# Nanobody substitutions against a bacterial SCP2 domain-containing protein

Target sequence: MSNEIRYLSLDWINALTAEVAASEHMRDVAEHHSIGVTQIVSDGPEGDVTYHLVVGDGEAAFGAGPADPEHVKMEQSWKTAVDVATGELNAQEAFINGHIRLFGDQQKLLDSQPVFGALDAVFASVRDRTVYE

Starting nanobody (VHH): EVQLVESGGGLVKPGGSLRLSCAASGFTFSDYNMAWFRQAPGKEREFVSAITRDGGTKYADSVKGRFTISRDNAKNSLYLQMNSLRAEDTAVYYCAAGPASNRTLYFDYWGQGTLVTVSS

Co-folded model of the target and the binder:
């Protein structure tokens, strides 16, 4: 029996929700940064997926659906999302070259780079058991 | 050992220009995305500009049209040409580097900074 979870499934979102809540590094960056980010991934195996990260006031929350508050919304295709998650496409190039469409307060996103550094470690904690089908 | 060393900061009058340099060593420079950040006294560090390995660029709205980021992979160097400088550009400017393997938007390596003061 496989212990694998499908990328962007509800199980994946729930796993990341638990890992973000447990992360001391995420709490530390949330003391110094405040940002709500909505991620929308289109054209996946089960249709469109929306999830969020909200940090602020020493708290970090990951979950399904749009961020509240929402400062930035990111839109990308399933192919782009998988290519970034698997390392086939560099994340910084995806953002800078427009493979990920950004709406809202882009300066706040770019100023919050330590949040995304902490988040990358959280993503790494589930990467080995994640499948992309 | 990864090192990023900024230079070129100094005192300049409003409307003037400066060119910052960042010398990189300890990694394959052409495999890295590079950026400039700045921190004014008493303020949080803020994004200024970034350049990807293949030459794509992004600028903060506050510097767009006045600052130009560039890189020279043969010299392992990153540059920031700053024109039409204003008092609000006064800050310590930091060079940052992120390897192609990053899966989120962050930078692993940072320089010590170079001070730019724009004052009459």
């Amino acid at each position: 029996m496989s212990n694998e979870i499908r990328y962007l499934s509800l199980d994946w979102i729930n796993a990341l929700t638990a890992e973000v809540a447990a992360s001391e590094h995420m709490r530390d960056v949330a003391e110094h940064h405040s940002i709500g980010v909505t991620q929308i991934v289109s054209d996946g195996p089960e249709g469109d997926v929306t999830y969020h990260l909200v940090v602020g006031d020493g708290e970090a929350a990951f979950g399904a659906g749009p961020a509240d508050p929402e400062h930035v919304k990111m839109e990308q295709s399933w192919k782009t999302a998988v290519d970034v998650a698997t390392g086939e496409l560099n994340a910084q190039e995806a953002f800078i070259n427009g493979h990920i469409r950004l709406f809202g307060d882009q300066q706040k996103l770019l100023d919050s780079q330590p949040v995304f550094g902490a988040l990358d470690a959280v993503f790494a904690s589930v990467r080995d058991r994640t499948v992309y089908e | 050992e990864v090192q990023l060393v900024e230079s070129g900061g100094g005192l300049v009058k409003p409307g003037g220009s400066l060119r910052l340099s960042c010398a990189a060593s300890g990694f394959t420079f052409s495999d890295y995305n590079m950026a400039w950040f700045r921190q004014a006294p008493g303020k949080e560090r803020e994004f200024v500009s970034a350049i990807t390995r293949d030459g794509g660029t992004k600028y903060a709205d506050s510097v767009k049209g006045r600052f130009t980021i560039s890189r020279d992979n043969a010299k392992n160097s990153l540059y920031l040409q700053m024109n039409s400088l204003r008092a609000e550009d006064t800050a310590v400017y930091y060079c940052a580097a992120g390897p192609a393997s990053n899966r989120t938007l962050y930078f692993d390596y940072w320089g010590q900074g170079t001070l730019v003061t724009v004052s009459s």

The site on this SCP2 domain-containing protein is mostly helical, with contributions from strands and loops. The nanobody initially meets it through all three complementarity-determining regions (CDRs) and several framework residues. All structures and binding effects described here are computed rather than measured. Numbering is sequential along each chain. Each trial modifies the reference, the best design so far, and is judged against it.

## CDR2 and the flanks of CDR3

With tyrosine in place of Ala50 in CDR2, the binder's predicted grip is looser. Alanine only grazes target Ile96, and the variant cannot be placed reliably, perhaps because the ring lacks room.

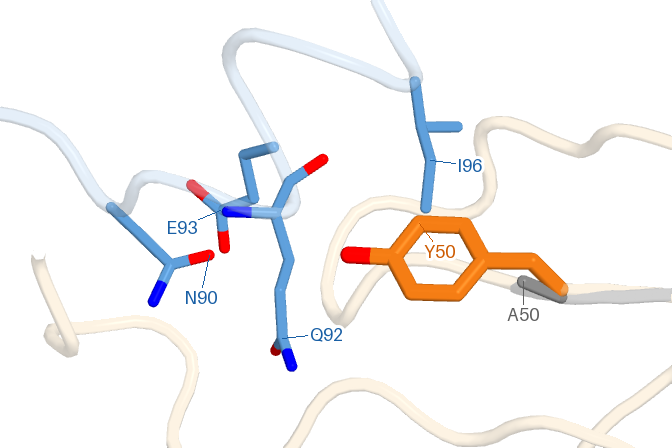
Tyrosine in place of Ala50, overlaid on the earlier pose near target Gln92 and Ile96, with the old side chain gray, the new orange and target residues blue. Here and below, any dashes link polar atoms that lie close in one sampled model; only those that persist from model to model count as bonds in the text.

Lysine in place of Pro99 in CDR3 rates as neutral for predicted binding and is not retained. Both residues hydrogen-bond to target Asn90 through their backbone, which may explain why the side chain matters little.

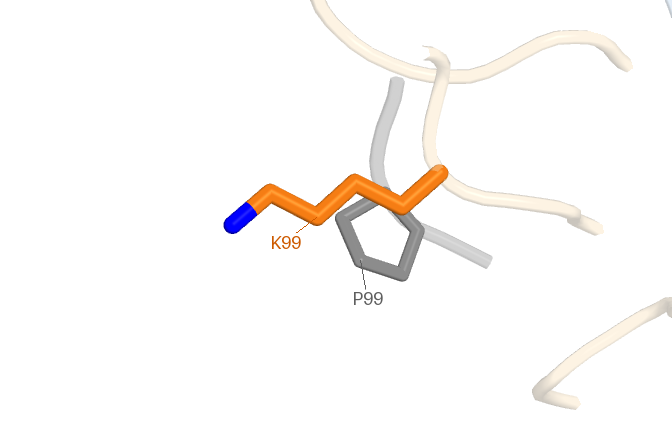
Lysine in place of Pro99, with no target residue near enough to show.

With asparagine in place of Arg53 in CDR2 and serine in place of Phe107 in CDR3, the binder is predicted to fall far below the reference. Arg53 ordinarily forms a salt bridge with target Glu93, while Phe107 lies against target Gln92. Either loss could matter, but the variant has no dependable pose.

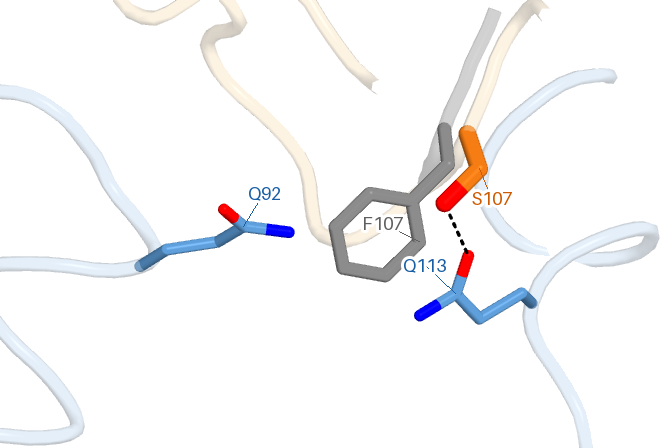
Serine in place of Phe107, near target Gln92 and Gln113.

Alanine in place of Gly98 in CDR3 seems favorable to modelled binding, and this variant becomes the reference. Both residues merely brush target Gln92, so contacts do not explain the gain. Alanine may restrict the loop's flexibility.

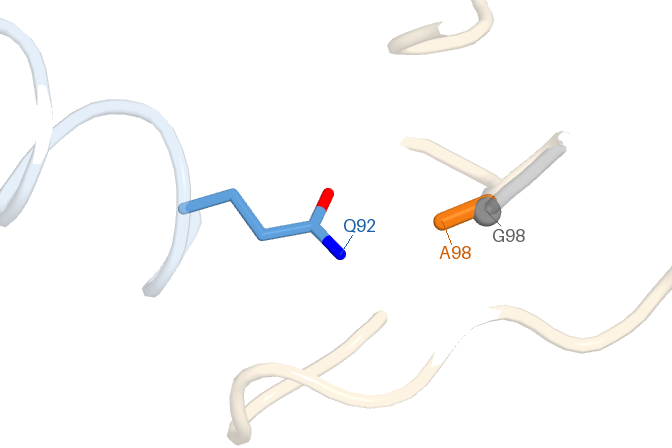
Alanine in place of Gly98, beside target Gln92.

## The middle of CDR3

Should the binder carry histidine in place of Arg103 and arginine in place of Tyr106, its affinity is expected to fall. Position 103 moves its hydrogen bond from the backbone of target Ala85 to that of Val84, shedding both like-charge proximity to target Arg127 and packing against it. Position 106 loses packing against target Gln113. The two effects cannot be separated.

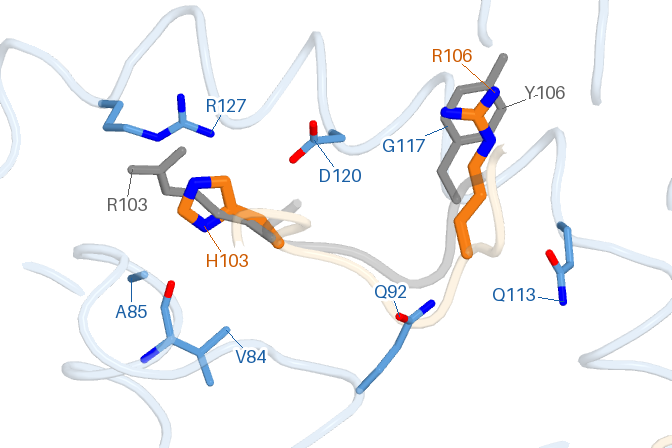
Histidine in place of Arg103 and arginine in place of Tyr106, near target Val84, Gln92 and Arg127.

Tyrosine in place of Arg103 makes the predicted grip much looser. It exchanges the bond to target Ala85 for hydrogen bonds to target Asp120 and Arg127. These local contacts do not explain the decline, though binder Asn33 and Phe47 lose interactions elsewhere.

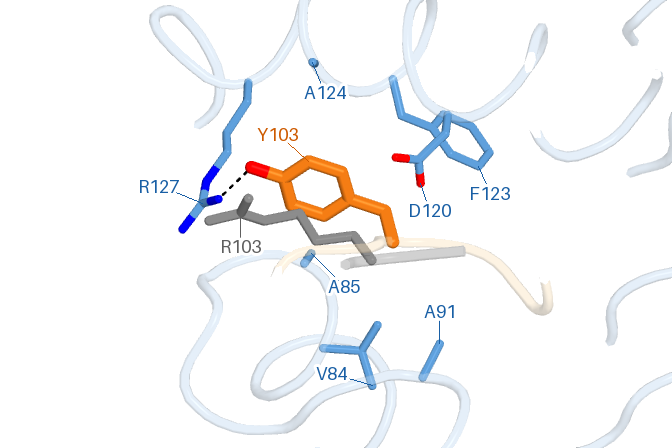
Tyrosine in place of Arg103, near target Asp120, Ala124 and Arg127.

Glutamate in place of Thr104 counts as a loss for predicted binding. Threonine's hydrogen bond to the backbone of target Phe116 disappears, and an acidic side chain now rests against target Asp120, where repulsion is plausible.

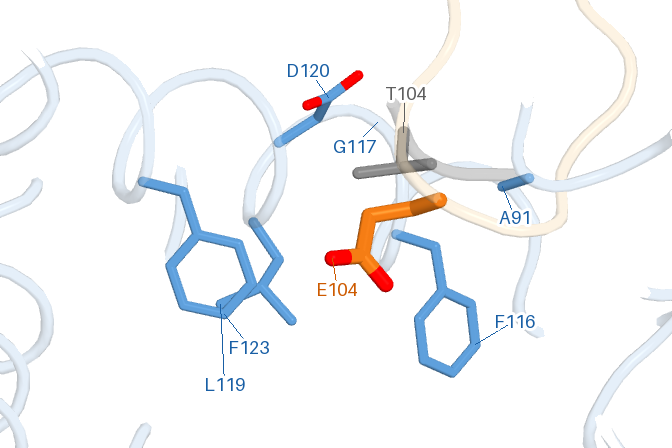
Glutamate in place of Thr104, near target Phe116, Asp120 and Phe123.

With proline in place of Thr104 and arginine in place of Tyr106, the binder is predicted to outbind the reference, and both substitutions are kept. The pose shifts, taking position 104 from target Phe116 and Asp120 to target Met74 and Phe95, plausible partners for proline's nonpolar ring. Arg106 preserves a backbone hydrogen bond to target Gln92 and packing against Gln113. Neither substitution can take sole credit.

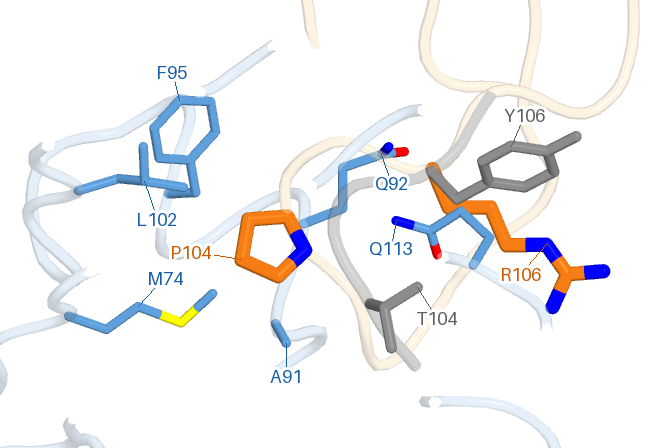
Proline in place of Thr104 and arginine in place of Tyr106, near target Met74, Phe95 and Gln113, with the old binder overlaid on the new pose.

Phenylalanine in place of Leu105 appears to favor computed binding and joins the reference. Like leucine, it contacts target Phe95, Leu102, Gln106, Leu109 and Leu110, and it adds a backbone hydrogen bond to target Gln113. The larger side chain probably fills this mainly hydrophobic pocket more completely.

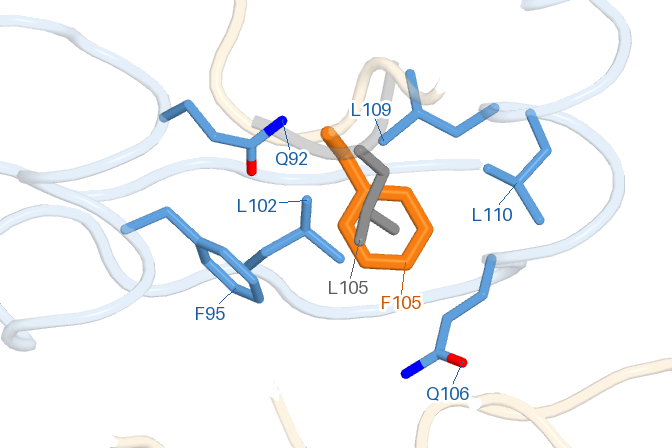
Phenylalanine in place of Leu105, among target Phe95, Leu102, Leu109 and Leu110.

If the binder carries serine in place of Arg103 and phenylalanine in place of Pro104, its predicted affinity falls. In the current pose, Arg103 forms a salt bridge with target Asp120 and leans on Phe116; serine does neither. Phe104 keeps proline's partners and adds target Leu109, which may not offset losing the arginine or proline's rigidity.

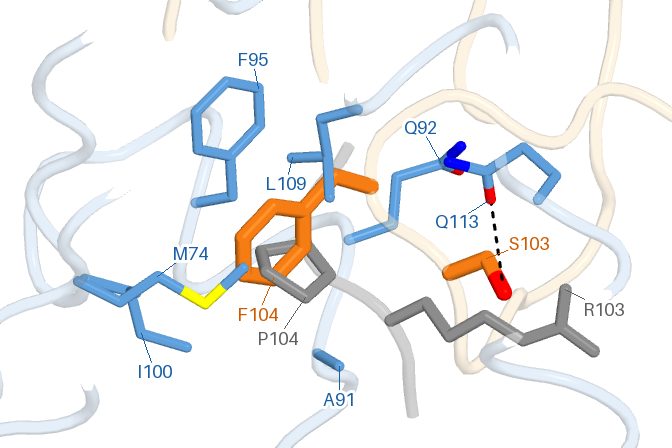
Serine in place of Arg103 and phenylalanine in place of Pro104, near target Met74, Phe95 and Gln113.

With proline in place of Asn102, the modelled grip is far looser. Asparagine's hydrogen bond to target Asp120 gives way to glancing contact with target Asn90 and Ala91. Proline cannot donate a hydrogen bond and may also distort the loop.

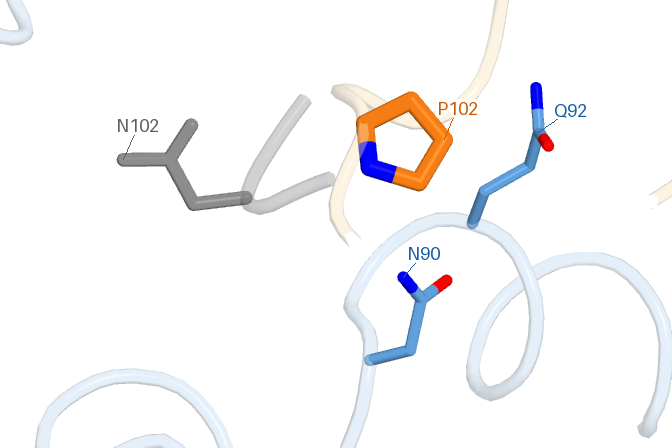
Proline in place of Asn102, near target Asn90 and Gln92, with the old binder overlaid on the new pose.

Valine in place of Pro104 together with serine in place of Phe105 amounts to a large loss in predicted binding. The pose shifts and both positions abandon their hydrophobic partners, leaving valine against target Asp120 and serine against target Gln92. Reduced nonpolar burial is a likely cause.

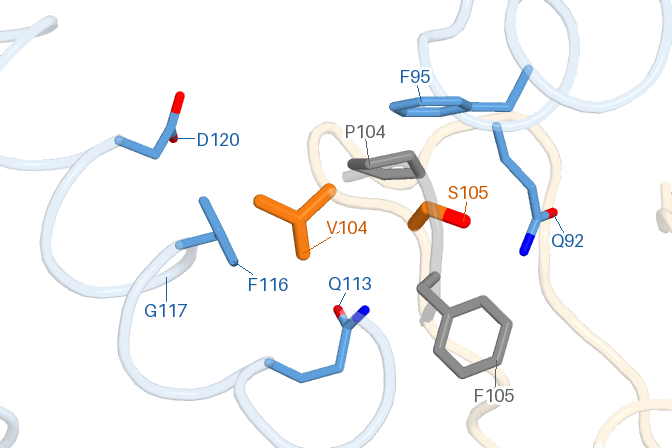
Valine in place of Pro104 and serine in place of Phe105, near target Gln92 and Asp120, with the old binder overlaid on the new pose.

## CDR2 and CDR3 around target Phe95 and Ile96

With serine in place of Thr52 in CDR2 and leucine in place of Phe105, the binder is expected to underperform the reference. Position 52 keeps target Ile96 but loses Glu93, while position 105 loses target Leu110 and the bond to Gln113. This agrees with the earlier preference for phenylalanine, although serine may contribute.

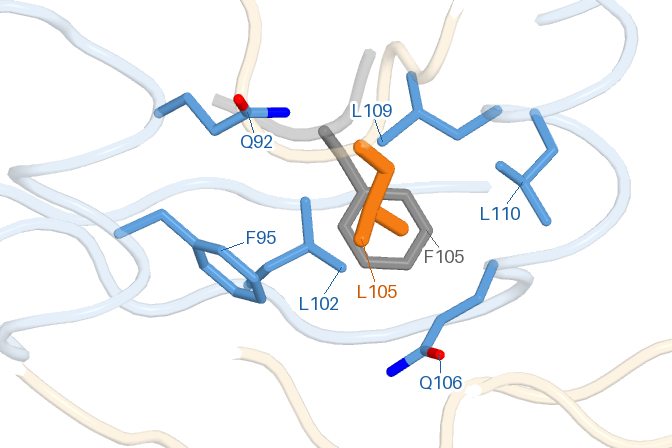
Leucine in place of Phe105, near target Phe95, Leu102 and Leu109.

Threonine in place of Pro104 greatly loosens the predicted grip. The pose shifts, and position 104 leaves target Met74, Ala91, Phe95 and Ile100 for Phe116 and Asp120. Because binder Arg106 remains, this reversion isolates proline's value in the current design.

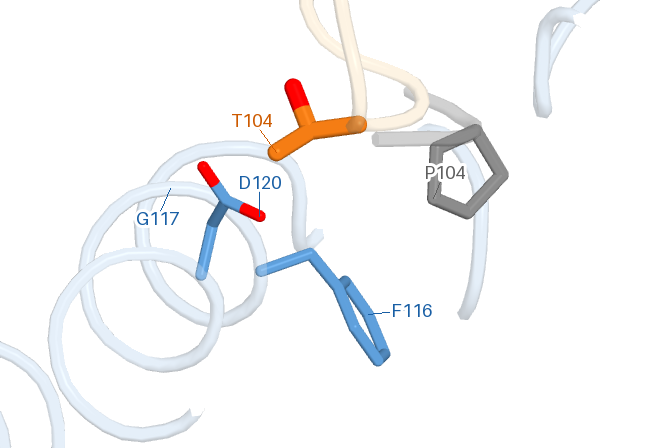
Threonine in place of Pro104, near target Phe116 and Asp120, with the old binder overlaid on the new pose.

Phenylalanine in place of Lys58 in CDR2, with leucine in place of Ser101 in CDR3, rates as a major setback for computed binding. In the reference, Lys58 lies against target Phe95 and Ile96, and Ser101 forms a backbone-to-backbone hydrogen bond with target Ala91. No reliable pose emerges to show which bulky replacement is responsible.

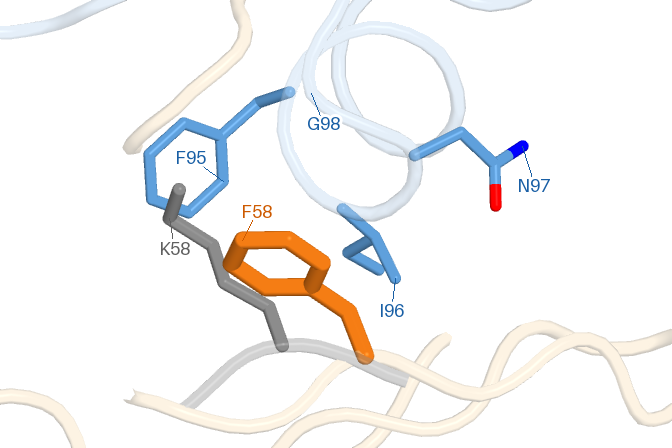
Phenylalanine in place of Lys58, near target Phe95 and Ile96.

With leucine in place of Ala50, the binder is predicted to trail the reference badly. Alanine now sits against target Ile96, and the variant's placement is uncertain. As with tyrosine, crowding is a reasonable inference.

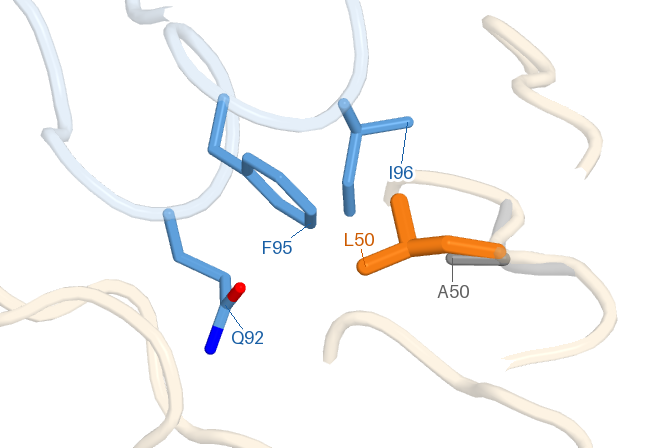
Leucine in place of Ala50, overlaid on the earlier pose near target Phe95 and Ile96.

Glycine in place of Phe105 seems strongly unfavorable to modelled binding. The ring's packing in the pocket vanishes, leaving faint contact with target Gln92, Leu110 and Gln113. Glycine may also make the loop more mobile.

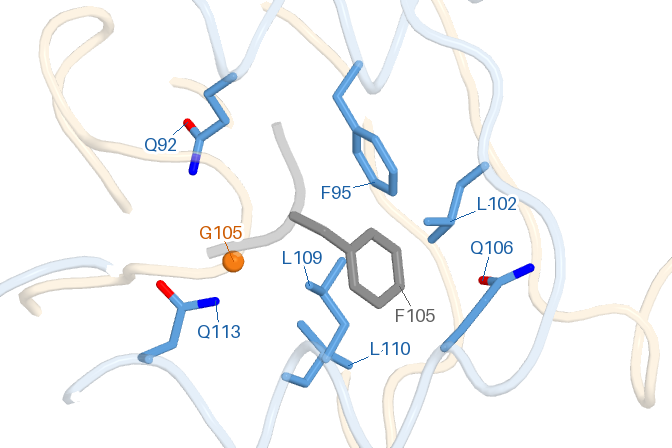
Glycine in place of Phe105, near target Phe95, Leu110 and Gln113.

Should the binder carry histidine in place of Arg103 and glycine in place of Phe105, its affinity is expected to fall sharply. Histidine contacts target Phe116, Leu119 and Phe123 but lacks arginine's bonds to Gln113 and Asp120. Glycine keeps only a backbone hydrogen bond to target Gln113 and, judging by the preceding trial, could alone account for a large decline.

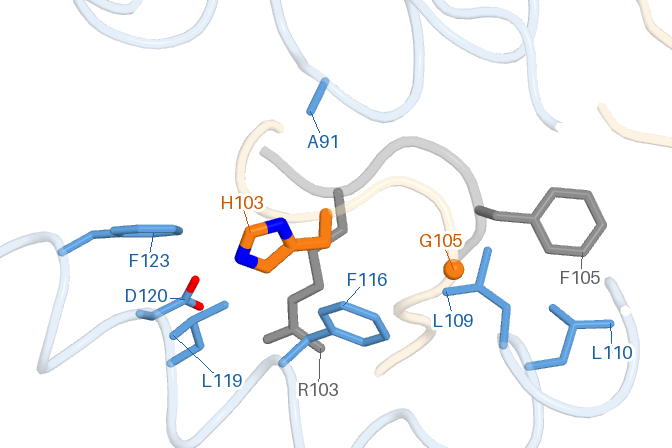
Histidine in place of Arg103 and glycine in place of Phe105, near target Leu110, Phe116 and Asp120.

## The whole interface

The best design carries Ala98, Pro104, Phe105 and Arg106. Its modelled interface is confident, and it is predicted to bind far better than the starting nanobody.

Final sequence: EVQLVESGGGLVKPGGSLRLSCAASGFTFSDYNMAWFRQAPGKEREFVSAITRDGGTKYADSVKGRFTISRDNAKNSLYLQMNSLRAEDTAVYYCAAAPASNRPFRFDYWGQGTLVTVSS

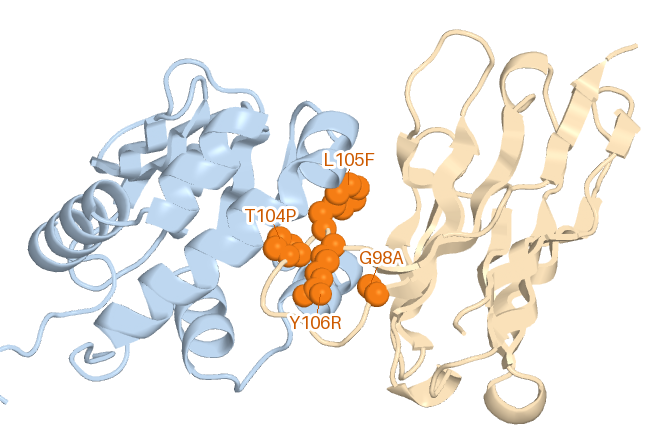
The final complex, with the target pale blue, the binder pale orange and side chains that differ from the start as orange spheres.

The predictions favor a hydrophobic center in CDR3: proline at 104 against target Met74 and Phe95, and phenylalanine at 105 among target Leu102, Leu109 and Leu110. Beside these, they favor keeping binder Asn102 and Arg103 as polar partners for target Asp120, and alanine over glycine at 98. The separate contribution of Arg106 is unresolved.

In CDR2, the favored design keeps a small Ala50, with Thr52 and Lys58, around target Ile96, and Arg53 paired with target Glu93, although only position 50 is tested alone. The predictions argue against bulk at binder position 50, proline at 102, threonine or glutamate at 104, and shrinking the side chain at 105.